Engineer: One phenylalanine, lying near several methionines, meets both helices of our minibinder. It belongs to the target, a bacterial SRPBCC family protein.

Target sequence: MHAAKLTKNCIWQEYIFQLYLLRNISSFSVRYTTEVIINLSRIRVIELFDSVSDLERWQPGLKSHRVISGVAGREGCRTELVYEARNGDLVMTETVTKRNFPDEYHTLYESRGVTNQMFNHFSEPEAGRTRWQTVNVFRFRGLMALMAPLMKTAFRKNTLLNMERFKSYAESSTNHL

Starting binder: MSKEEKFKFFGSNRKSQPRFIVIMYEFVDALKGGDFDPDSSFSDEGDEAEKEFRKEAKASLKILLSL

Predicted complex (target, then binder):
């Protein structure tokens, strides 16, 4: 490890700490819209979209989950999620804030220093072609608010990447029917 | 369903926001610890979406550290 790197990292740590102290009550929001066109009817897209909710509980890094209020799969259900992270567990609360299929499905994630609202809208501009549009709003506090402005493109790009992967899965899962 | 198939579904599913939040937390926490090296501090773990997000987060953090 070069001495210049160590000195730079020490100076950076002090700068970050001072900014954290000065911005302890401040926040930063990132808002973006992404969309894909899936070559399936809206009803089929919704069927697939809704069917993967239980599979999300098997994602790598998710240590535990439990419903803390409401009914699983219903609007208003709140679920505690515990994720493994490098320096300890990260606890989140997931809320299904809207469940109005076939038109829309919305969620809220709350964790220390970060919240996310995801709004999903589905329309069928042409028979057999579904527009899935998302709006994502992240609100960051503390040191995350410092990094967040540089991450907007990464959030949008990778949200779109996931949506394109769902599109590919959905279209391939029905091509043999 | 196998663990690999379940992971594939999640990586191609309707939401990755929880994982992006975890990744952001890990990057910020490494900065607070003072032992951060962008070139060696983060692994190429997770599904393709997580790997891509980590790559972008690393690039953005390098920009921040250069300021």
């Amino acid at each position: 490890m070069h001495a210049a790197k160590l000195t730079k990292n020490c100076i950076w740590q002090e700068y970050i700490f001072q900014l954290y102290l000065l911005r302890n009550i401040s926040s930063f929001s990132v808002r973006y819209t992404t969309e894909v066109i899936i070559n399936l009817s809206r009803i089929r897209v919704i069927e697939l979209f809704d069917s993967v909710s239980d599979l999300e509980r098997w994602q790598p890094g998710l240590k535990s989950h439990r419903v803390i209020s409401g009914v699983a799969g219903r609007e208003g259900c709140r679920t505690e999620l515990v994720y493994e992270a490098r320096n300890g567990d990260l606890v989140m609360t997931e809320t299904v804030t809207k469940r109005n299929f076939p038109d829309e499905y919305h969620t809220l994630y709350e964790s220390r220093g970060v919240t996310n609202q995801m709004f999903n809208h589905f329309s069928e501009p042409e028979a057999g072609r579904t527009r899935w549009q998302t709006v994502n709003v992240f609100r960051f506090r503390g040191l995350m608010a410092l990094m967040a402005p540089l991450m907007k493109t990464a959030f949008r790009k990778n949200t779109l990447l996931n949506m394109e992967r769902f599109k590919s899965y959905a279209e391939s899962s029905t091509n043999h029917l | 369903m196998s663990k690999e198939e379940k992971f594939k579904f999640f990586g191609s599913n309707r939401k990755s926001q929880p994982r992006f939040i975890v990744i952001m937390y890990e990057f910020v926490d490494a900065l607070k610890g003072g032992d951060f090296d962008p070139d060696s501090s983060f692994s190429d773990e997770g599904d393709e979406a997580e790997k891509e997000f980590r790559k972008e987060a690393k690039a953005s953090l390098k920009i921040l550290l250069s300021l």

Analyst: That is target F155, in a largely hydrophobic site with polar and charged patches. All structures and outcomes here come from computation, with nothing measured experimentally. Each round mutates the template, the best binder so far.

Engineer: What does Q17→G + F20→Q + E45→K do? Binder Q17 reaches target Y109, N116, M118, N136 and F138, F20 lies against target F155 and N158, and E45 has no steady partner.

Analyst: It scores above the start and becomes the template. Q20 keeps those neighbours and hydrogen-bonds to target N158 and the F155 backbone, while G17 makes little contact and K45 none that lasts. The added bonds may help, but no mutation is isolated.

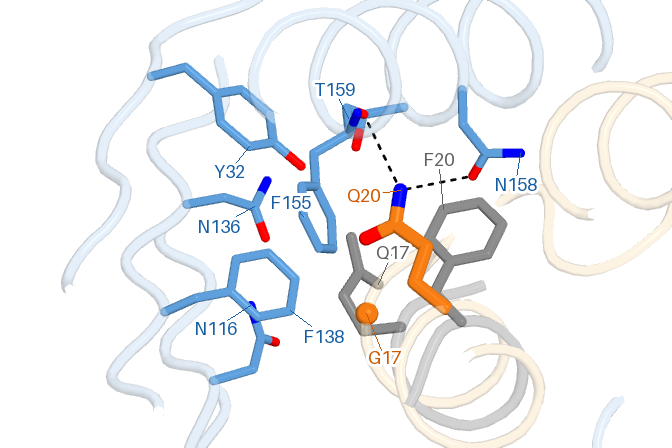
F20→Q and Q17→G near target F138, F155 and N158, with old side chains gray, new ones orange and target residues blue. Throughout, dashed lines are the polar contacts of just the one model drawn; the text goes by what most predictions agree on, which may be fewer bonds.

Engineer: And G17→S? The glycine only grazes target N116 and F138.

Analyst: It scores level with the template, which stays. Serine hydrogen-bonds to target N116, but binder K15 loses target Y109, perhaps cancelling the gain.

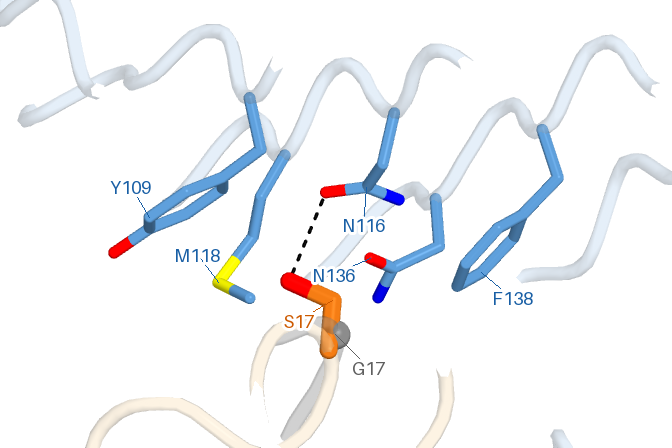
G17→S beside target N116 and F138.

Engineer: Take F7→M + R14→E + D47→I. F7 rests on target E56 and W58 through P60. R14 bonds to the target's F49 backbone and pairs with its E56, while D47 pairs with target R165.

Analyst: That scores below the template. Both salt bridges disappear, and M7 keeps only target P60. E14 puts a negative charge beside target E56, a plausible contributor.

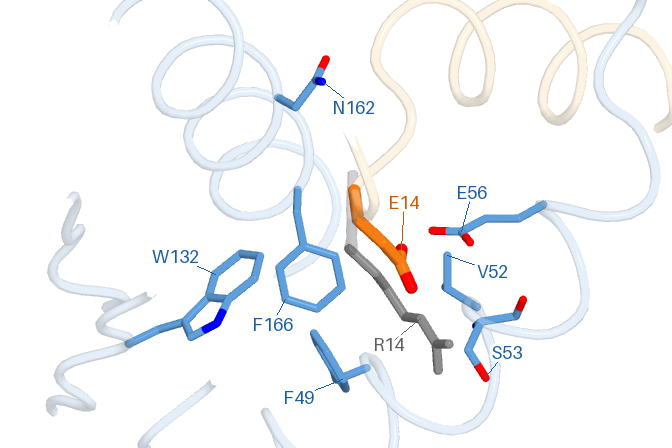
R14→E near target F49, V52 and E56.

Engineer: What about S60→D, in the second helix? Serine touches target L150 and M151 and bonds to the L150 backbone.

Analyst: The score falls below the template's. Aspartate retains only some packing on target L150. A carboxylate probably pays to shed water beside these greasy side chains.

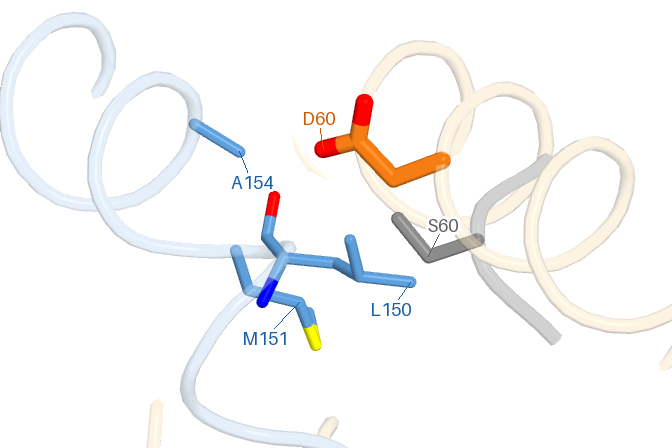
S60→D beside target L150 and M151.

Engineer: K15→R? Lysine forms salt bridges with target E56 and E94, bonds to Y109 and touches M118.

Analyst: The two score alike, so lysine stays. Arginine preserves the bridges and adds a hydrogen bond to target Y105, apparently doing much the same job.

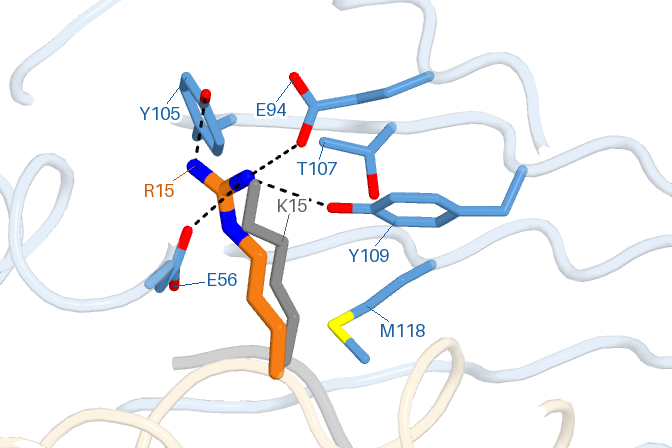
K15→R among target E56, E94, Y105 and Y109.

Engineer: Consider R14→F + S16→W + A57→P. R14 engages target F49, V52, S53 and E56, S16 bonds to target T159, and A57 touches target M151.

Analyst: This scores far below the template, with no reliable binding arrangement predicted. Proline could disrupt the second helix, or the bulky rings might not fit, but contacts cannot settle it.

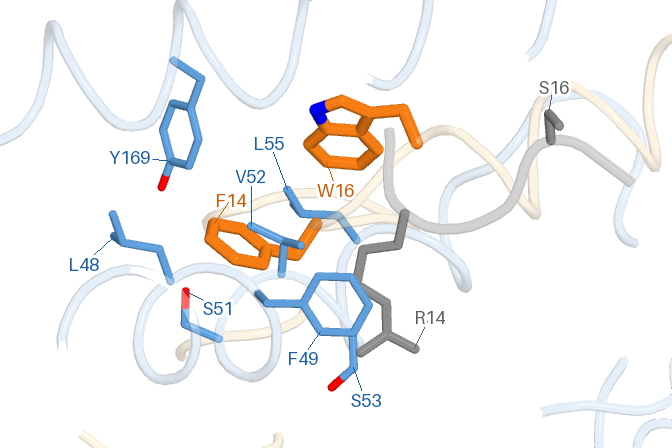
R14→F and S16→W, overlaid on the template's pose, near target F49, V52 and S53.

Engineer: How does K15→Y fare, replacing the lysine between target E56, E94 and Y109?

Analyst: It scores above the template and replaces it. Tyrosine gives up the salt bridges, packs against target E56 and Y109, and hydrogen-bonds to E56. Binder F10 also gains target L48. A ring seems to serve this spot better than either positive side chain.

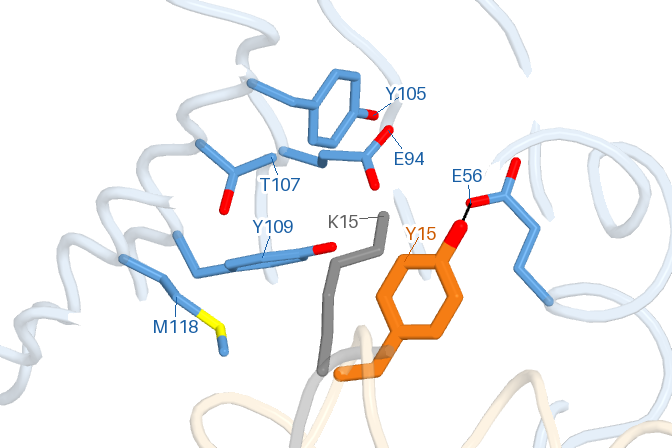
K15→Y near target E56, E94 and Y109.

Engineer: Next is E4→A + Q20→N + Y25→F. E4 touches target W58, and Q20 bonds to target F155, N158 and T159. Y25 lies on target A85, L90 and M144 and bonds to the G88 backbone.

Analyst: The result is far below the template. The shorter N20 bonds to target Y32 and N158 but misses F155's backbone and T159. F25 loses the G88 bond, and A4 loses its contact. Amide reach and the tyrosine hydroxyl may both matter.

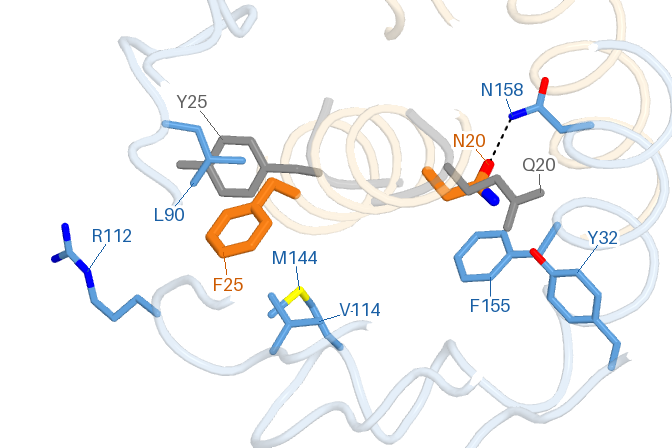
Q20→N and Y25→F with target Y32, L90, M144, F155 and N158.

Engineer: And R19→N + K32→A + S60→A? R19 bonds to target Q59 and the P60 backbone, K32 has no stable contact, and S60 sits against target M147, L150 and M151.

Analyst: Together they score below the template. A60 keeps the serine's neighbours and A32 brushes target W12 and L143. N19 loses its hydrogen bonds, making it the likeliest cause.

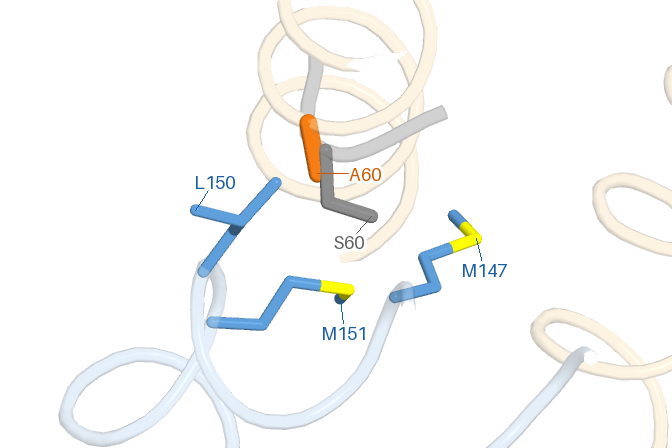
S60→A against target M147, L150 and M151.

Engineer: What of S16→P + Y25→W + I63→G? S16 bonds to target T159, Y25 to the target's G88 backbone, and I63 covers target L150.

Analyst: This variant scores below the template. The binder shifts, P16 loses its bond, W25 bonds to the backbone of target R112 instead, and G63 loses contact. Proline and glycine could also weaken the helices.

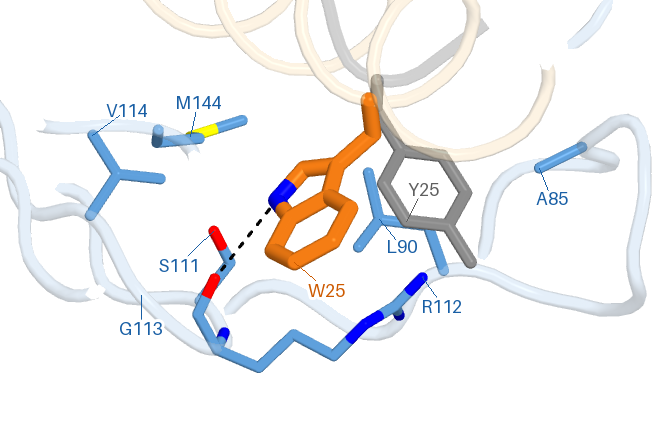
Y25→W near target L90, R112 and M144.

Engineer: Then I21→N + A57→P + L67→F? I21 nestles against target M92, V114 and F138, A57 meets target M151, and L67 skims target Y15.

Analyst: It lands far below the template, and no dependable complex emerges. A57→P recurs, which makes it suspect, though an amide in the isoleucine's hydrophobic niche could also be costly.

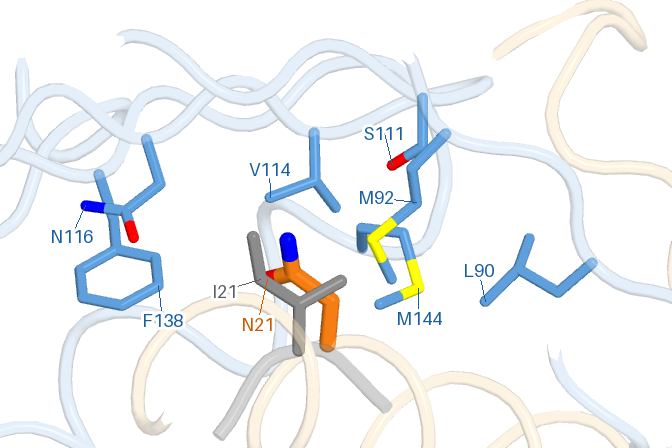
I21→N near target M92, V114 and F138.

Engineer: Try F10→S + P38→D + F53→M. F10 contacts target L48, V52, F166 and Y169. P38 touches target W12, and F53 spans target M151, A154, F155 and N158.

Analyst: That scores far below the template. S10 keeps only target Y169, D38 loses W12, and M53 loses M151. The missing hydrophobic packing is the likely cost, especially around position 10.

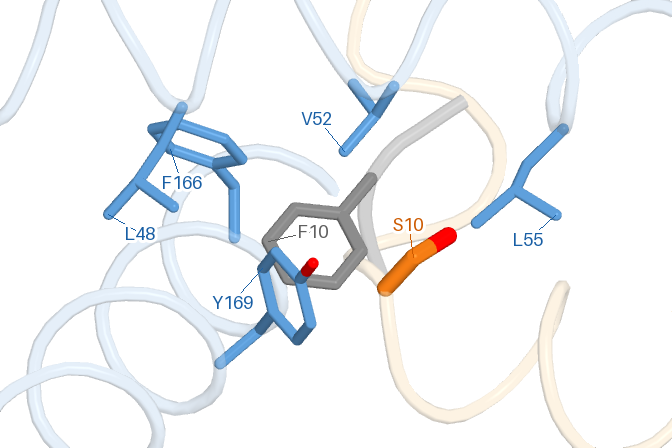
F10→S near target L48, V52, F166 and Y169.

Engineer: What about F7→L + N13→A + S60→A? F7 touches target L55, Q59 and P60. N13 meets target W132, N162 and F166, and S60 meets target M147, L150 and M151.

Analyst: These score above the template and are carried forward. Both alanines keep their neighbours, while L7 makes only light contact. Binder F10 gains target A170, S12 bonds to target N162, and R14 pairs with target D50. Small nonpolar groups may seat the helices better, though the credit cannot be divided.

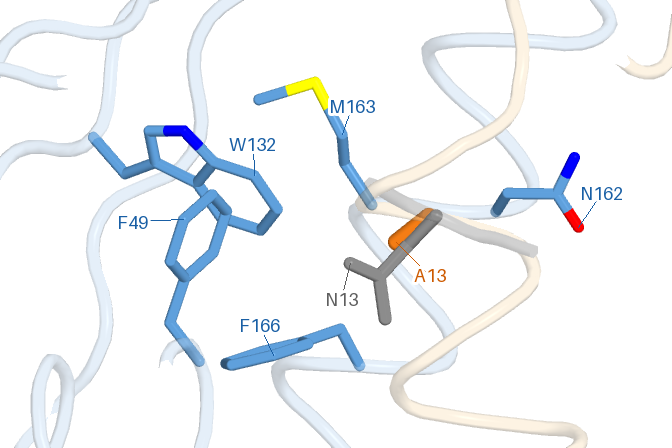
N13→A beside target W132, N162 and F166.

Engineer: S16→A? The serine's hydroxyl bonds to target T159.

Analyst: The score is essentially unchanged, and serine stays. Alanine only brushes target N158, T159 and N162, so that bond appears dispensable.

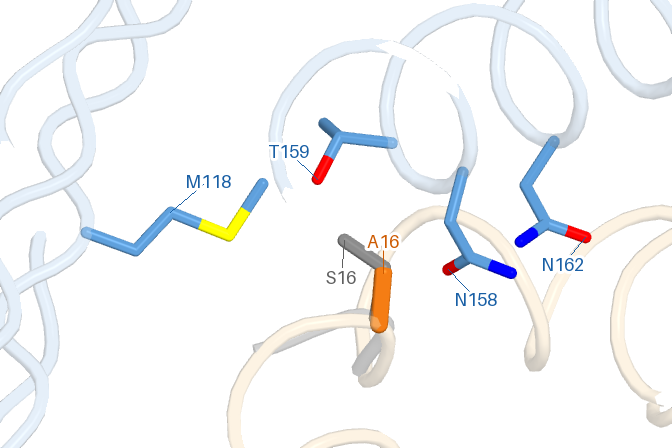
S16→A near target N158, T159 and N162.

Engineer: How about E4→T + L7→N + R14→E? E4 has no steady contact and L7 grazes target V52 and L55. R14 bonds to target F49, S53 and Y105 and pairs with D50, though target R99 is close.

Analyst: The set scores below the template. N7 touches target P60, and E14 bonds to target S53, Y105 and Y109 but sits near E94. Binder F10 also leaves target L48, F166 and Y169. Glutamate again meets an acid, which may contribute.

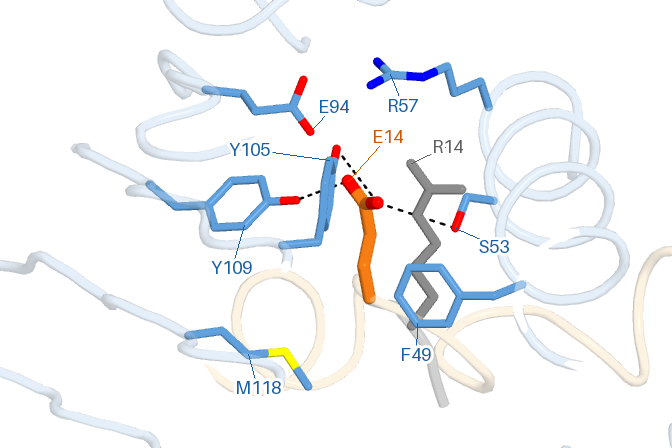
R14→E among target S53, E94, Y105 and Y109.

Engineer: And G33→D? Glycine makes only passing contact with target N87.

Analyst: It scores below the template despite a new salt bridge to target R86. Binder Y25 loses target A85 and G88, and S12 loses its bond to target N162, possibly outweighing the bridge.

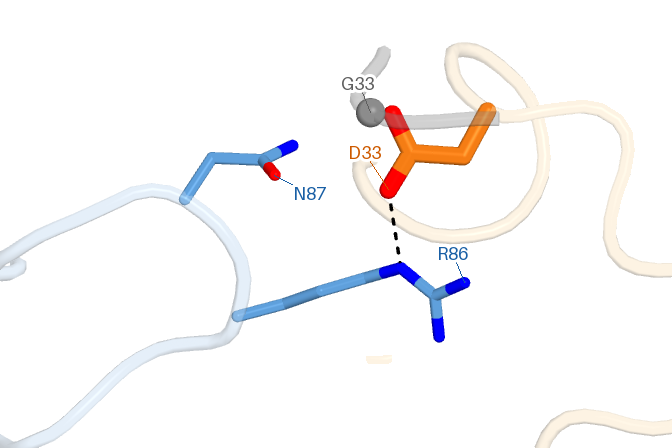
G33→D beside target R86 and N87.

Engineer: What happens with L7→F + Q20→E + A60→E? L7 skims target V52 and L55, Q20 bonds to target F155, N158 and T159, and A60 faces target M147, L150 and M151.

Analyst: They score far below the template. The binder moves, F7 meets target Q59 and P60, E20 keeps only its bond to target N158, and E60 loses contact. Glutamate cannot donate the amide's hydrogen bonds, and an acid at 60 again looks ill-suited.

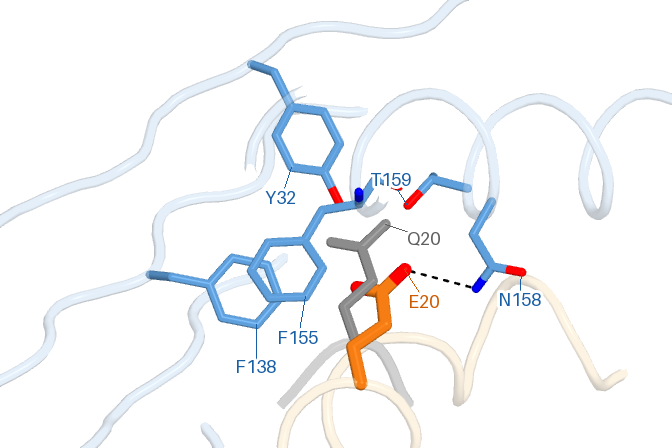
Q20→E near target F155, N158 and T159.

Engineer: Which design comes out best overall?

Analyst: The one carrying F7→L + N13→A + K15→Y + Q17→G + F20→Q + E45→K + S60→A. It scores far above the start, with a confidently predicted interface.

Final binder: MSKEEKLKFFGSARYSGPRQIVIMYEFVDALKGGDFDPDSSFSDKGDEAEKEFRKEAKAALKILLSL

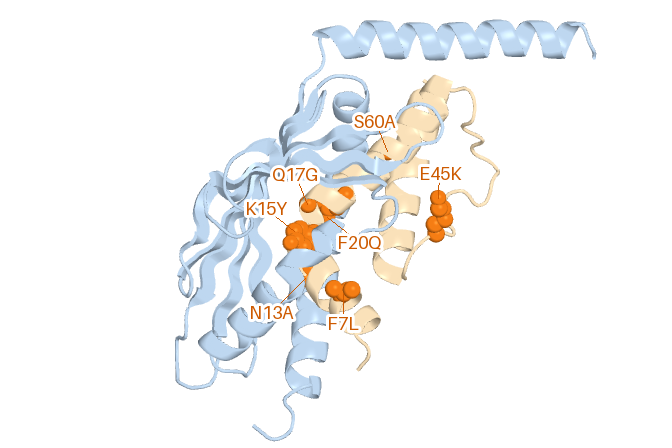
The final complex, with target pale blue, binder pale orange and side chains changed from the start as orange spheres.

Engineer: So what does this target want?

Analyst: The predictions favor hydrophobic packing with well-placed hydrogen bonds, though much of the evidence comes from combined mutations. Binder F10 fills the patch around target F166, I21 meets target M92 and F138, and M24 and F53 flank target F155. Glutamine at 20 offers reach and a donor for the F155 backbone. Tyrosine suits 25, by the target's G88 loop, and 15, by its E56. Long arginines at 14 and 19 reach the target's backbone.

Small side chains fit 13, 57 and 60, while 16 tolerates alanine and 17 serine. The predictions argue against acids at 14, 20, 33 and 60, helix-breaking prolines, and polar replacements for the hydrophobic anchors. An extra hydrogen bond or salt bridge does not by itself promise stronger predicted binding.